# Editing a nanobody against an anti-sigma factor antagonist

The target is an anti-sigma factor antagonist from a Thermoleophilaceae bacterium, possibly a single domain of it: MADGGMVGLEIEERDEVVIARLTGELDIAEATFTGEAIAAAVSTARLGLVVDCSKLEFIDSSGIAMLFSLARRLASRRQSMRVAADPEGPVARVLEIVEFERAAPVVAEPEAAITDIQSPPA

The starting binder is a 116-residue nanobody: QVQLQESGGGLVQPGGSLRLSCAASGDISSIKIIGWYRQSPGKQRELVATIFNNGRAIHVYSVKGRFTISRENAKNAWYLQMNSLKPEDTGVYYCHAAFFSGDDSWGQGTQVTVSS

Here is the predicted structure of the unmutated complex.
């Protein structure tokens, strides 16, 4: 693991969409730190952000608050956001309970989310 | 306003080392986060490492144990020490600053080429 933390973060840019891939456990120890690294990667010139939680094993209220904070930031800049989560995994269940889709779409496949952002409505 | 200037890139053989430097000028106190990104030929720009004001660093898995981000005590320069370089590390390396304001700034980039 880079830096010995409980959460892994990978960030890349694909045609002006930033993809942040999370693994491990996202909790109070890591949430603010992770969210700020993602926010730093998503400049105002980008079309949007996909947060790929499909391999994330655990998320608590701090991690959920971080995702809502990212959604608010992107909305204020008129940038798109999607969260990808394994529909049979624990993270998708939590996102459903907190009704995260009111803030940004939740999808099963990260690649579909990237394509959706790159194909804006007419 | 902050200006960033990278240096230290160059040509190196596989297994070699380079130290990249990012010098910042202007309102340095406005910097919240410094990151190093790279763009390899035919690929998208990706994060390599990030360092926060409290000194905590994140390194992506592909460079773990080989690269180290750090900063000078004067807090006006940041470094990326790159050891055990591989051909896939070839690319343009960019310094990036994220500010407390929510704005950001990019350097011009420095070329790193790992080739026999």
């Amino acid at each position: 693991m880079a830096d010995g933390g409980m959460v892994g973060l990978e960030i890349e840019e694909r045609d002006e969409v930033v993809i942040a891939r999370l693994t491990g456990e996202l909790d109070i120890a890591e949430a603010t730190f992770t969210g700020e690294a993602i926010a730093a990667a998503v400049s105002t010139a980008r079309l949007g952000l996909v947060v790929d939680c499909s391999k994330l094993e655990f998320i608590d209220s701090s991690g959920i608050a971080m995702l809502f904070s990212l959604a608010r930031r992107l909305a204020s800049r008129r940038q798109s956001m999607r969260v990808a989560a394994d529909p049979e995994g624990p993270v998708a269940r939590v996102l459903e309970i907190v009704e995260f889709e009111r803030a940004a779409p939740v999808v099963a496949e990260p690649e579909a989310a990237i394509t959706d952002i790159q194909s804006p409505p007419a | 306003q902050v200006q960033l200037q990278e240096s230290g890139g160059g040509l190196v053989q596989p297994g070699g080392s380079l130290r990249l430097s990012c010098a910042a000028s202007g309102d340095i106190s406005s910097i919240k986060i410094i990151g190093w990104y790279r763009q390899s030929p035919g690929k998208q720009r990706e994060l390599v490492a990030t360092i926060f004001n409290n000194g905590r660093a994140i390194h992506v898995y592909s460079v773990k144990g080989r690269f180290t981000i750090s900063r000078e005590n004067a807090k006006n320069a940041w470094y990326l020490q790159m050891n055990s370089l591989k051909p896939e590390d070839t690319g343009v390396y960019y310094c990036h600053a994220a500010f407390f304001s929510g704005d950001d700034s990019w350097g011009q980039g420095t070329q790193v080429t790992v080739s026999s």

Residues are numbered sequentially along each chain, without an antibody numbering scheme. All structures and binding outcomes here come from computed models, not measurements.

The site spans a target helix bearing Phe33, Glu36, Ala37 and Ala40, its neighboring loops, and a strand around Ile11 and Glu13. The binder's CDR loops face the helix, while its framework pairs with the strand. Each candidate is compared with the reference, the best design so far.

## 1. D104E

D104E appears, in prediction, to compromise binding severely. The binder's Asp104, in CDR3, only grazes target Ser43. Glutamate keeps the charge and adds a methylene, yet the candidate has no reliable pose. So faint an original contact does not explain the loss. The starting design remains the reference.

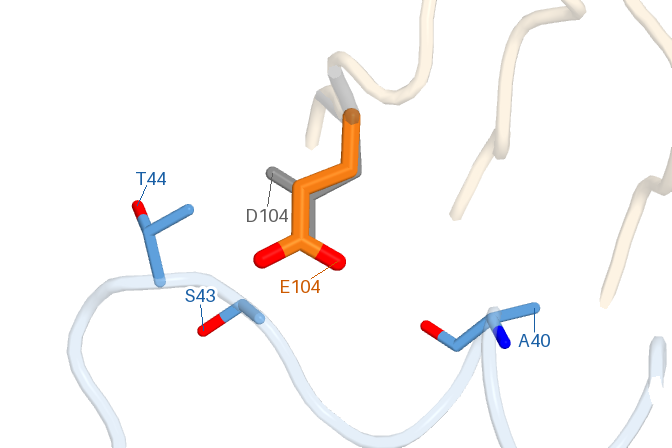
D104E is overlaid on the earlier pose near target Ala40, Ser43 and Thr44, with the old side chain gray, the new one orange and target residues blue. The close-ups each come from a single predicted structure, whose polar contacts are dashed; the text follows the consensus of the predictions, so the two can differ.

## 2. G102N

The model indicates that G102N greatly strengthens the interface. Gly102, in the binder's CDR3, brushes target Arg77, and asparagine brushes Thr44 as well. A small polar side chain is plausible beside these polar residues, but such light contacts do not account for the gain. This candidate becomes the reference.

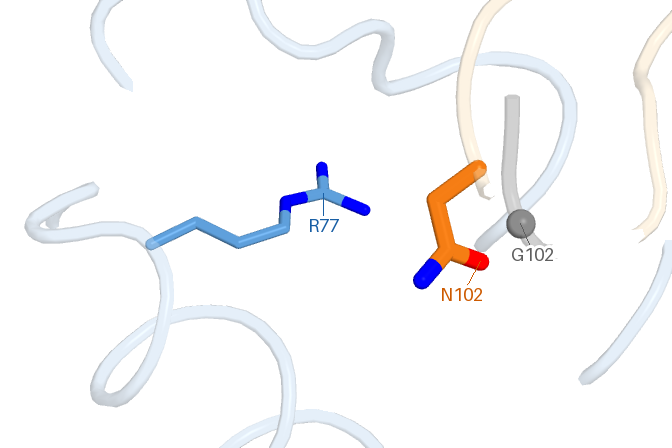
G102N is shown with target Arg77.

## 3. F100S

F100S probably makes a better binder, by prediction. Neither phenylalanine nor serine at this CDR3 position keeps steady contact with the target, so any explanation is indirect. Replacing an unpartnered hydrophobic ring with a small polar group may help the loop settle. The reference now carries Ser100 and Asn102.

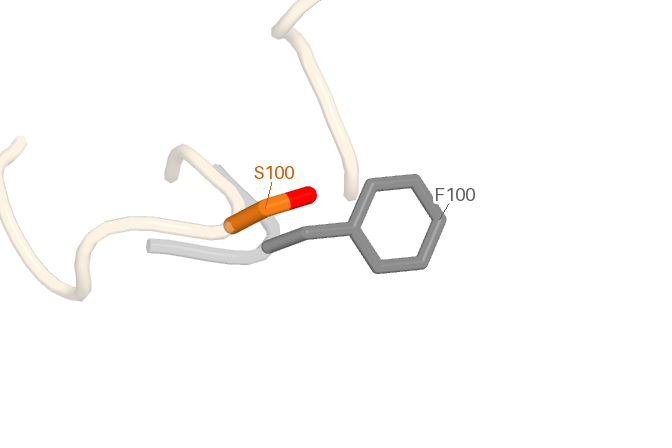
F100S is shown with no target residue close enough to draw.

## 4. I58F

The predicted effect of I58F is to reduce binding sharply. The binder's Ile58, in CDR2, rests against target Phe33. Phenylalanine reaches target Leu9, Ile11 and Ala37 too, but in a different pose. The ring may be too bulky for the original arrangement, and more contacts need not mean a better fit. Ile58 stays.

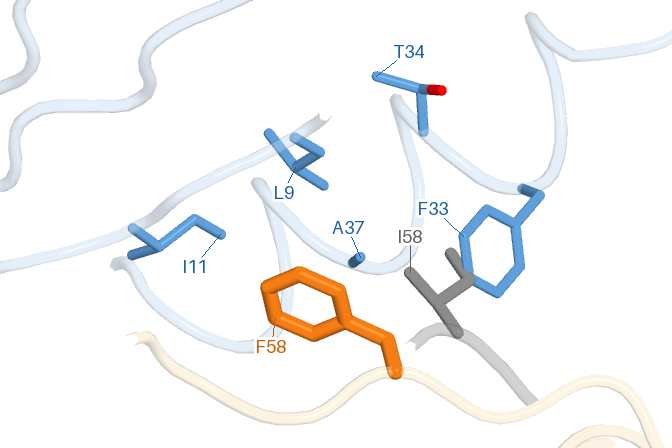
I58F is shown among target Leu9, Ile11, Phe33, Thr34 and Ala37.

## 5. D104Q

Once D104Q is made, the binder is expected to grip more loosely than the reference. In the current reference, Asp104 packs against target Ser43 and hydrogen-bonds to it. Glutamine keeps only the packing, and the binder's Asp103 loses its hydrogen bond to target Thr44. Glutamate and glutamine are both longer than aspartate, suggesting that reach matters here. Asp104 stays.

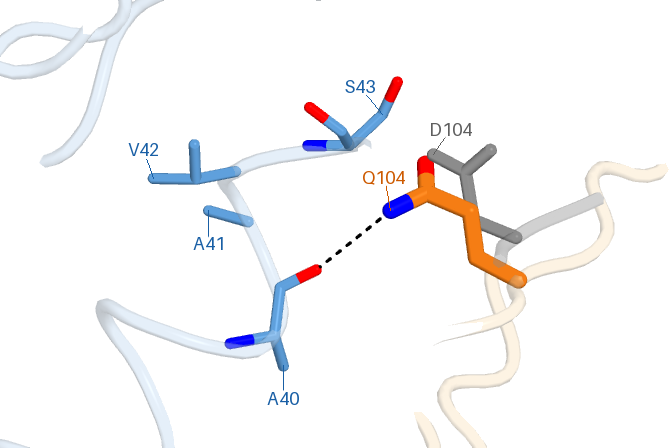
D104Q is shown beside target Ala40, Ala41, Val42 and Ser43.

## 6. A98Q

In the prediction, A98Q appears to impair binding badly. Alanine and glutamine at this CDR3 position both lie against target Ala40. With glutamine, however, the binder's Asp103 loses its bond to target Thr44, and Asp104 loses its bond and packing with target Ser43. The longer side chain probably pushes the loop away from a close fit. The edit is dropped.

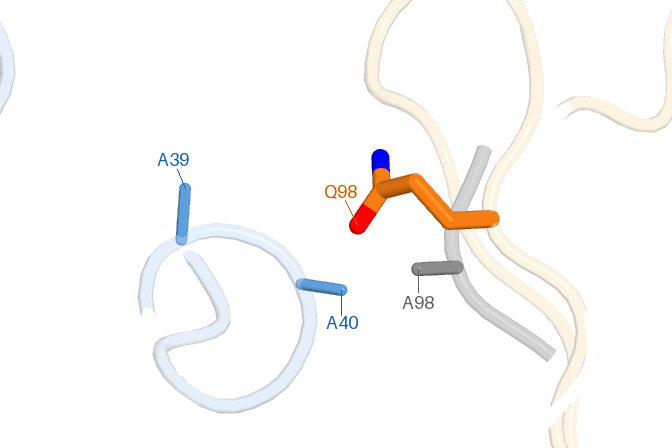
A98Q is shown against target Ala39 and Ala40.

## 7. I33V

According to the model, I33V leaves interface strength about the same. The binder's Ile33, in CDR1, packs against target Glu36 and Ala40. Valine, one carbon smaller but still branched and hydrophobic, retains only the Ala40 contact, which suggests that the extra reach is dispensable. The reference keeps isoleucine.

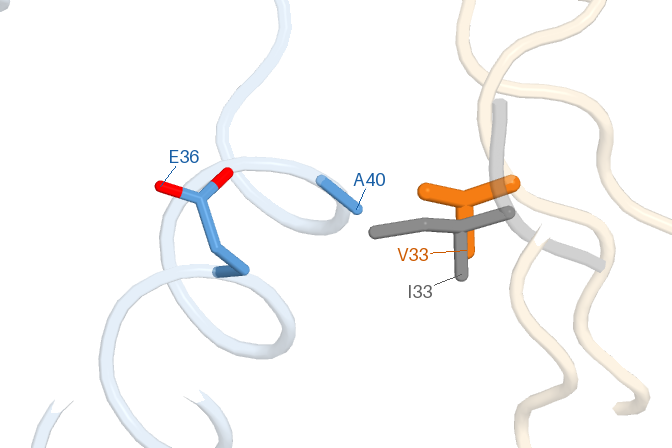
I33V is shown with target Glu36 and Ala40.

## 8. N102T

The computed verdict on N102T is a probably worse binder. In the reference, Asn102 lies against target Arg77 and forms a backbone-to-backbone hydrogen bond with target Thr44. Threonine touches both residues but lacks that bond. The binder's Asp103 also loses its bond to Thr44, and Asp104 its hold on target Ser43. Branching next to the backbone may distort this part of CDR3. The edit is not kept.

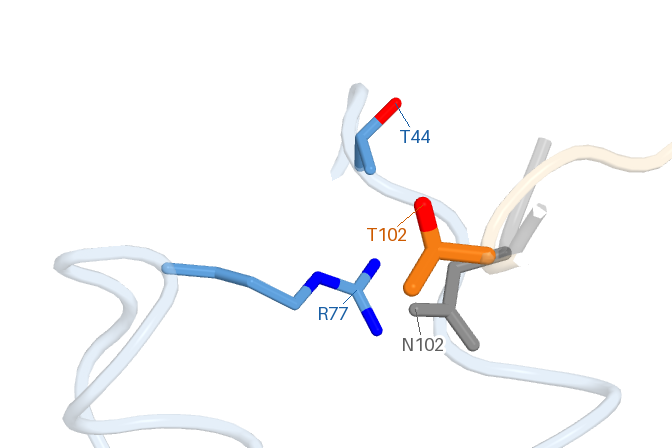
N102T is shown with target Thr44 and Arg77.

## 9. F52Y

What F52Y does, in the model, is reduce binding greatly. The binder's Phe52, in CDR2, packs against target Phe33, Glu36 and Ala37. Tyrosine loses the Ala37 contact. Elsewhere, the binder's Arg56 gains a hydrogen bond to the backbone of target Ala29, while its Arg45 stops packing against target Glu13. The added hydroxyl may fit poorly against this largely nonpolar patch. Phe52 stays.

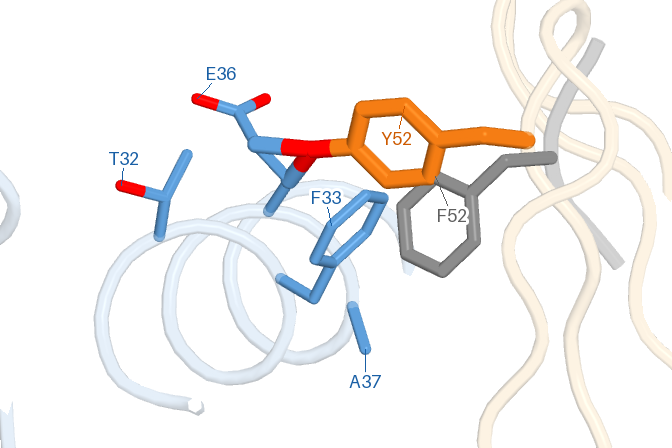
F52Y is shown beside target Thr32, Phe33, Glu36 and Ala37.

## 10. N102G

With N102G in place, the binder is predicted to grip more tightly than the reference. Glycine gives up the packing against target Arg77 but preserves the backbone bond to target Thr44, and its flexibility may ease that geometry.

This reverses candidate 2, where asparagine was strongly preferred. The intervening change is F100S, so the preference at binder position 102 may depend on position 100, although the contacts do not show how. The new reference carries Ser100 and Gly102.

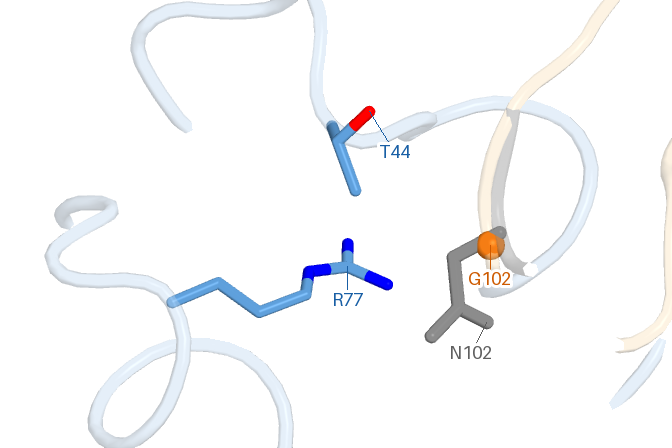
N102G is shown with target Thr44 and Arg77.

## 11. F52Y

Made on the new reference, F52Y appears to compromise predicted binding heavily. Both rings pack against target Phe33 and Glu36, and tyrosine now also hydrogen-bonds to the target backbone at Phe33 and Ala37. Helical backbone groups usually have partners already, so these bonds may not repay the cost of burying a hydroxyl. The reference is unchanged.

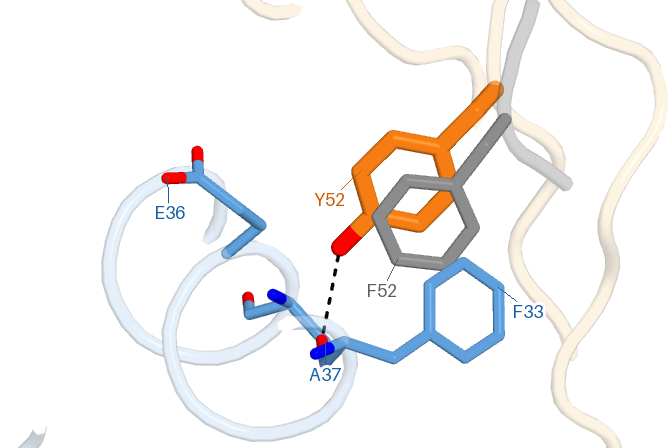
F52Y is shown against target Phe33, Glu36 and Ala37.

## 12. R56Q

The model finds that R56Q greatly weakens the interface. The binder's Arg56, in CDR2, forms a salt bridge with target Glu30 and lies against target Phe33. Glutamine keeps the Phe33 contact and touches target Met1, but a neutral amide cannot form the salt bridge. That loss is the likely cause, and Arg56 stays.

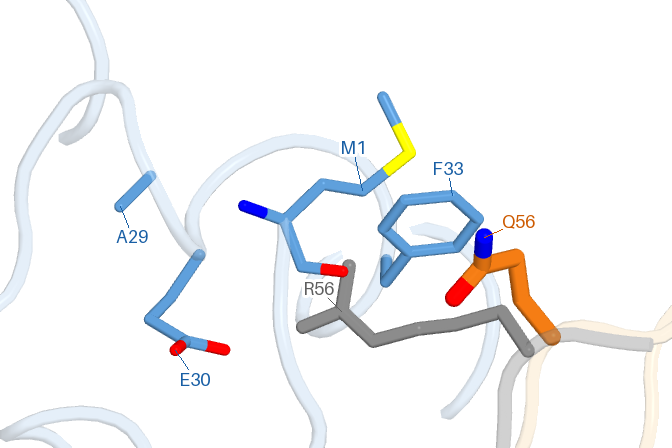
R56Q is shown with target Met1, Ala29, Glu30 and Phe33.

## 13. F52V

F52V is predicted to give a far worse binder. The ring of the binder's Phe52 covers target Phe33 and Glu36, whereas valine ends up against target Ile97 and Val98 in a different pose. A short side chain probably offers too little surface to anchor CDR2 on the helix. The edit is rejected.

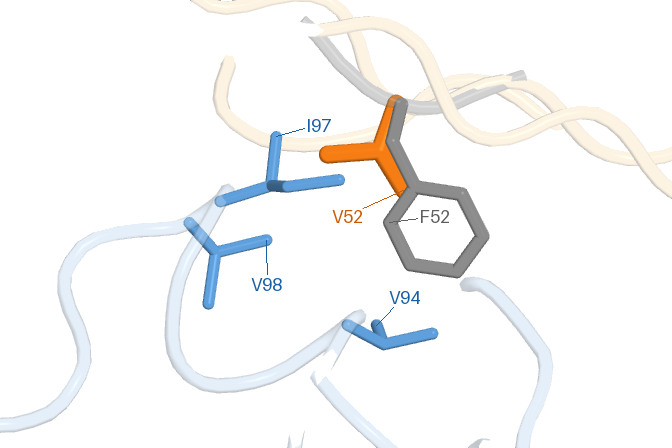
F52V is shown near target Val94, Ile97 and Val98, with the old binder overlaid on the new pose.

## 14. N54Y

The modeled effect of N54Y is to reduce binding. The binder's Asn54, in CDR2, makes only glancing contact with target Phe33. Tyrosine packs against Phe33 and hydrogen-bonds to target Glu36, but the framework's Arg45 loses its packing with target Glu13. The local gain may come at the expense of fit elsewhere. Asn54 stays.

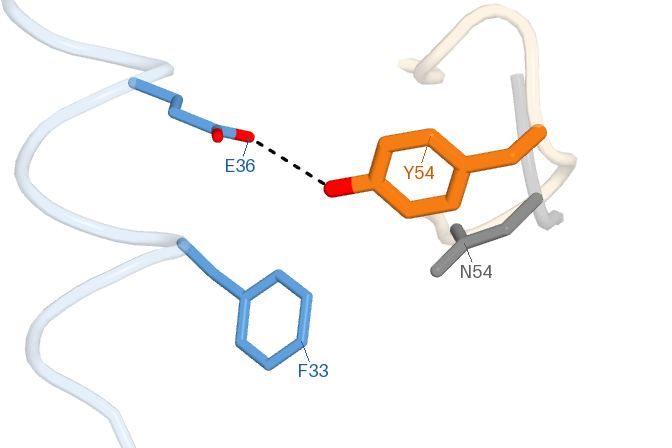
N54Y is shown with target Phe33 and Glu36.

## 15. F52I

Once F52I is made, the expected grip is far looser than that of the reference. Phe52 sits against target Phe33 and Glu36, but with isoleucine the binder finds no dependable pose. Together with the valine and tyrosine results, this suggests that the position needs a flat, nonpolar ring, and that hydrophobicity alone is insufficient. Phenylalanine is retained.

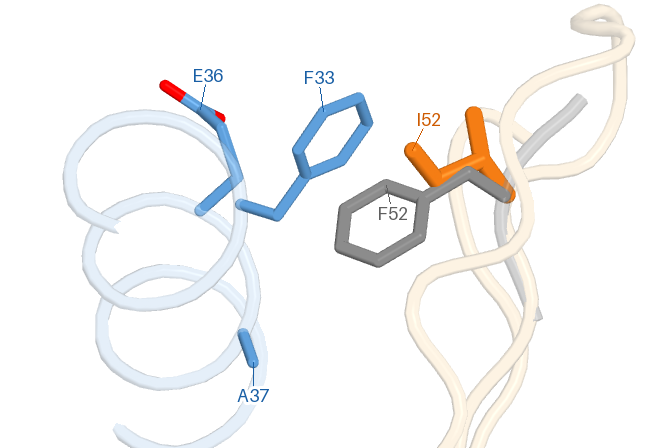
F52I is overlaid on the earlier pose beside target Phe33, Glu36 and Ala37.

## 16. D103E

By the prediction, D103E appears to be neutral. The binder's Asp103, in CDR3, hydrogen-bonds to target Thr44, while the longer glutamate only skims target Ser43 and Thr44. That bond therefore seems to contribute little by itself. The reference keeps aspartate.

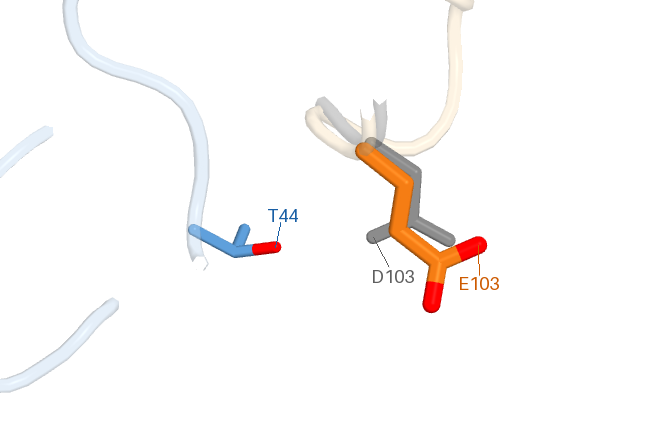
D103E is shown beside target Thr44.

## 17. R56M

The model says that R56M severely weakens the interface. Methionine preserves the packing that the binder's Arg56 makes against target Phe33, but the salt bridge to target Glu30 disappears and the pose shifts. Both neutral replacements, polar and nonpolar, fare badly, which points to the positive charge as the important feature. Arg56 is retained.

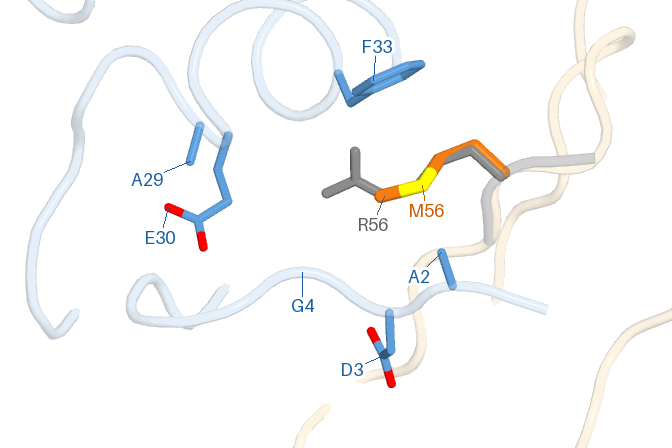
R56M is shown with target Ala29, Glu30 and Phe33, and the nearby Ala2, Asp3 and Gly4.

## The resulting design

The best design overall is candidate 10: QVQLQESGGGLVQPGGSLRLSCAASGDISSIKIIGWYRQSPGKQRELVATIFNNGRAIHVYSVKGRFTISRENAKNAWYLQMNSLKPEDTGVYYCHAAFSSGDDSWGQGTQVTVSS

Because position 102 returns to glycine, F100S is its only difference from the start. It is nevertheless predicted to bind far better, with a confidently modeled interface.

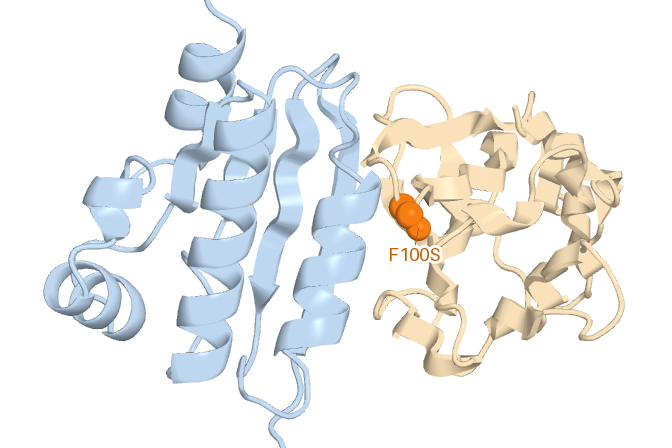
The final complex shows the target in pale blue, the binder in pale orange and the side chain that differs from the start as orange spheres.

## What the target wants from a binder

The predictions favor a precise CDR2 fit around target Phe33. Binder position 52 prefers phenylalanine, position 56 a positively charged arginine that reaches target Glu30, and position 58 isoleucine over a larger ring. In CDR1, either isoleucine or valine at position 33 serves against target Ala40.

In CDR3, they favor a small alanine at position 98, also against Ala40, and a short aspartate at 104 for target Ser43. Position 103 accepts either acidic residue. Serine is preferred to phenylalanine at 100 and, alongside it, glycine at 102, whose backbone bonds to target Thr44.

The modeled interface also includes a salt bridge from binder Lys32 to target Glu36. In the framework, Arg45 and Leu47 pair by their backbones with target Glu13 and Ile11, and Arg45 adds a salt bridge to Glu13. These positions are unedited, so their preferences remain unknown.

The predictions disfavor added bulk at binder positions 54, 58, 98 and 104, a hydroxyl or an aliphatic side chain at 52, threonine at 102, and loss of the charge at 56. On this surface, they favor preserving the overall fit over adding local contacts.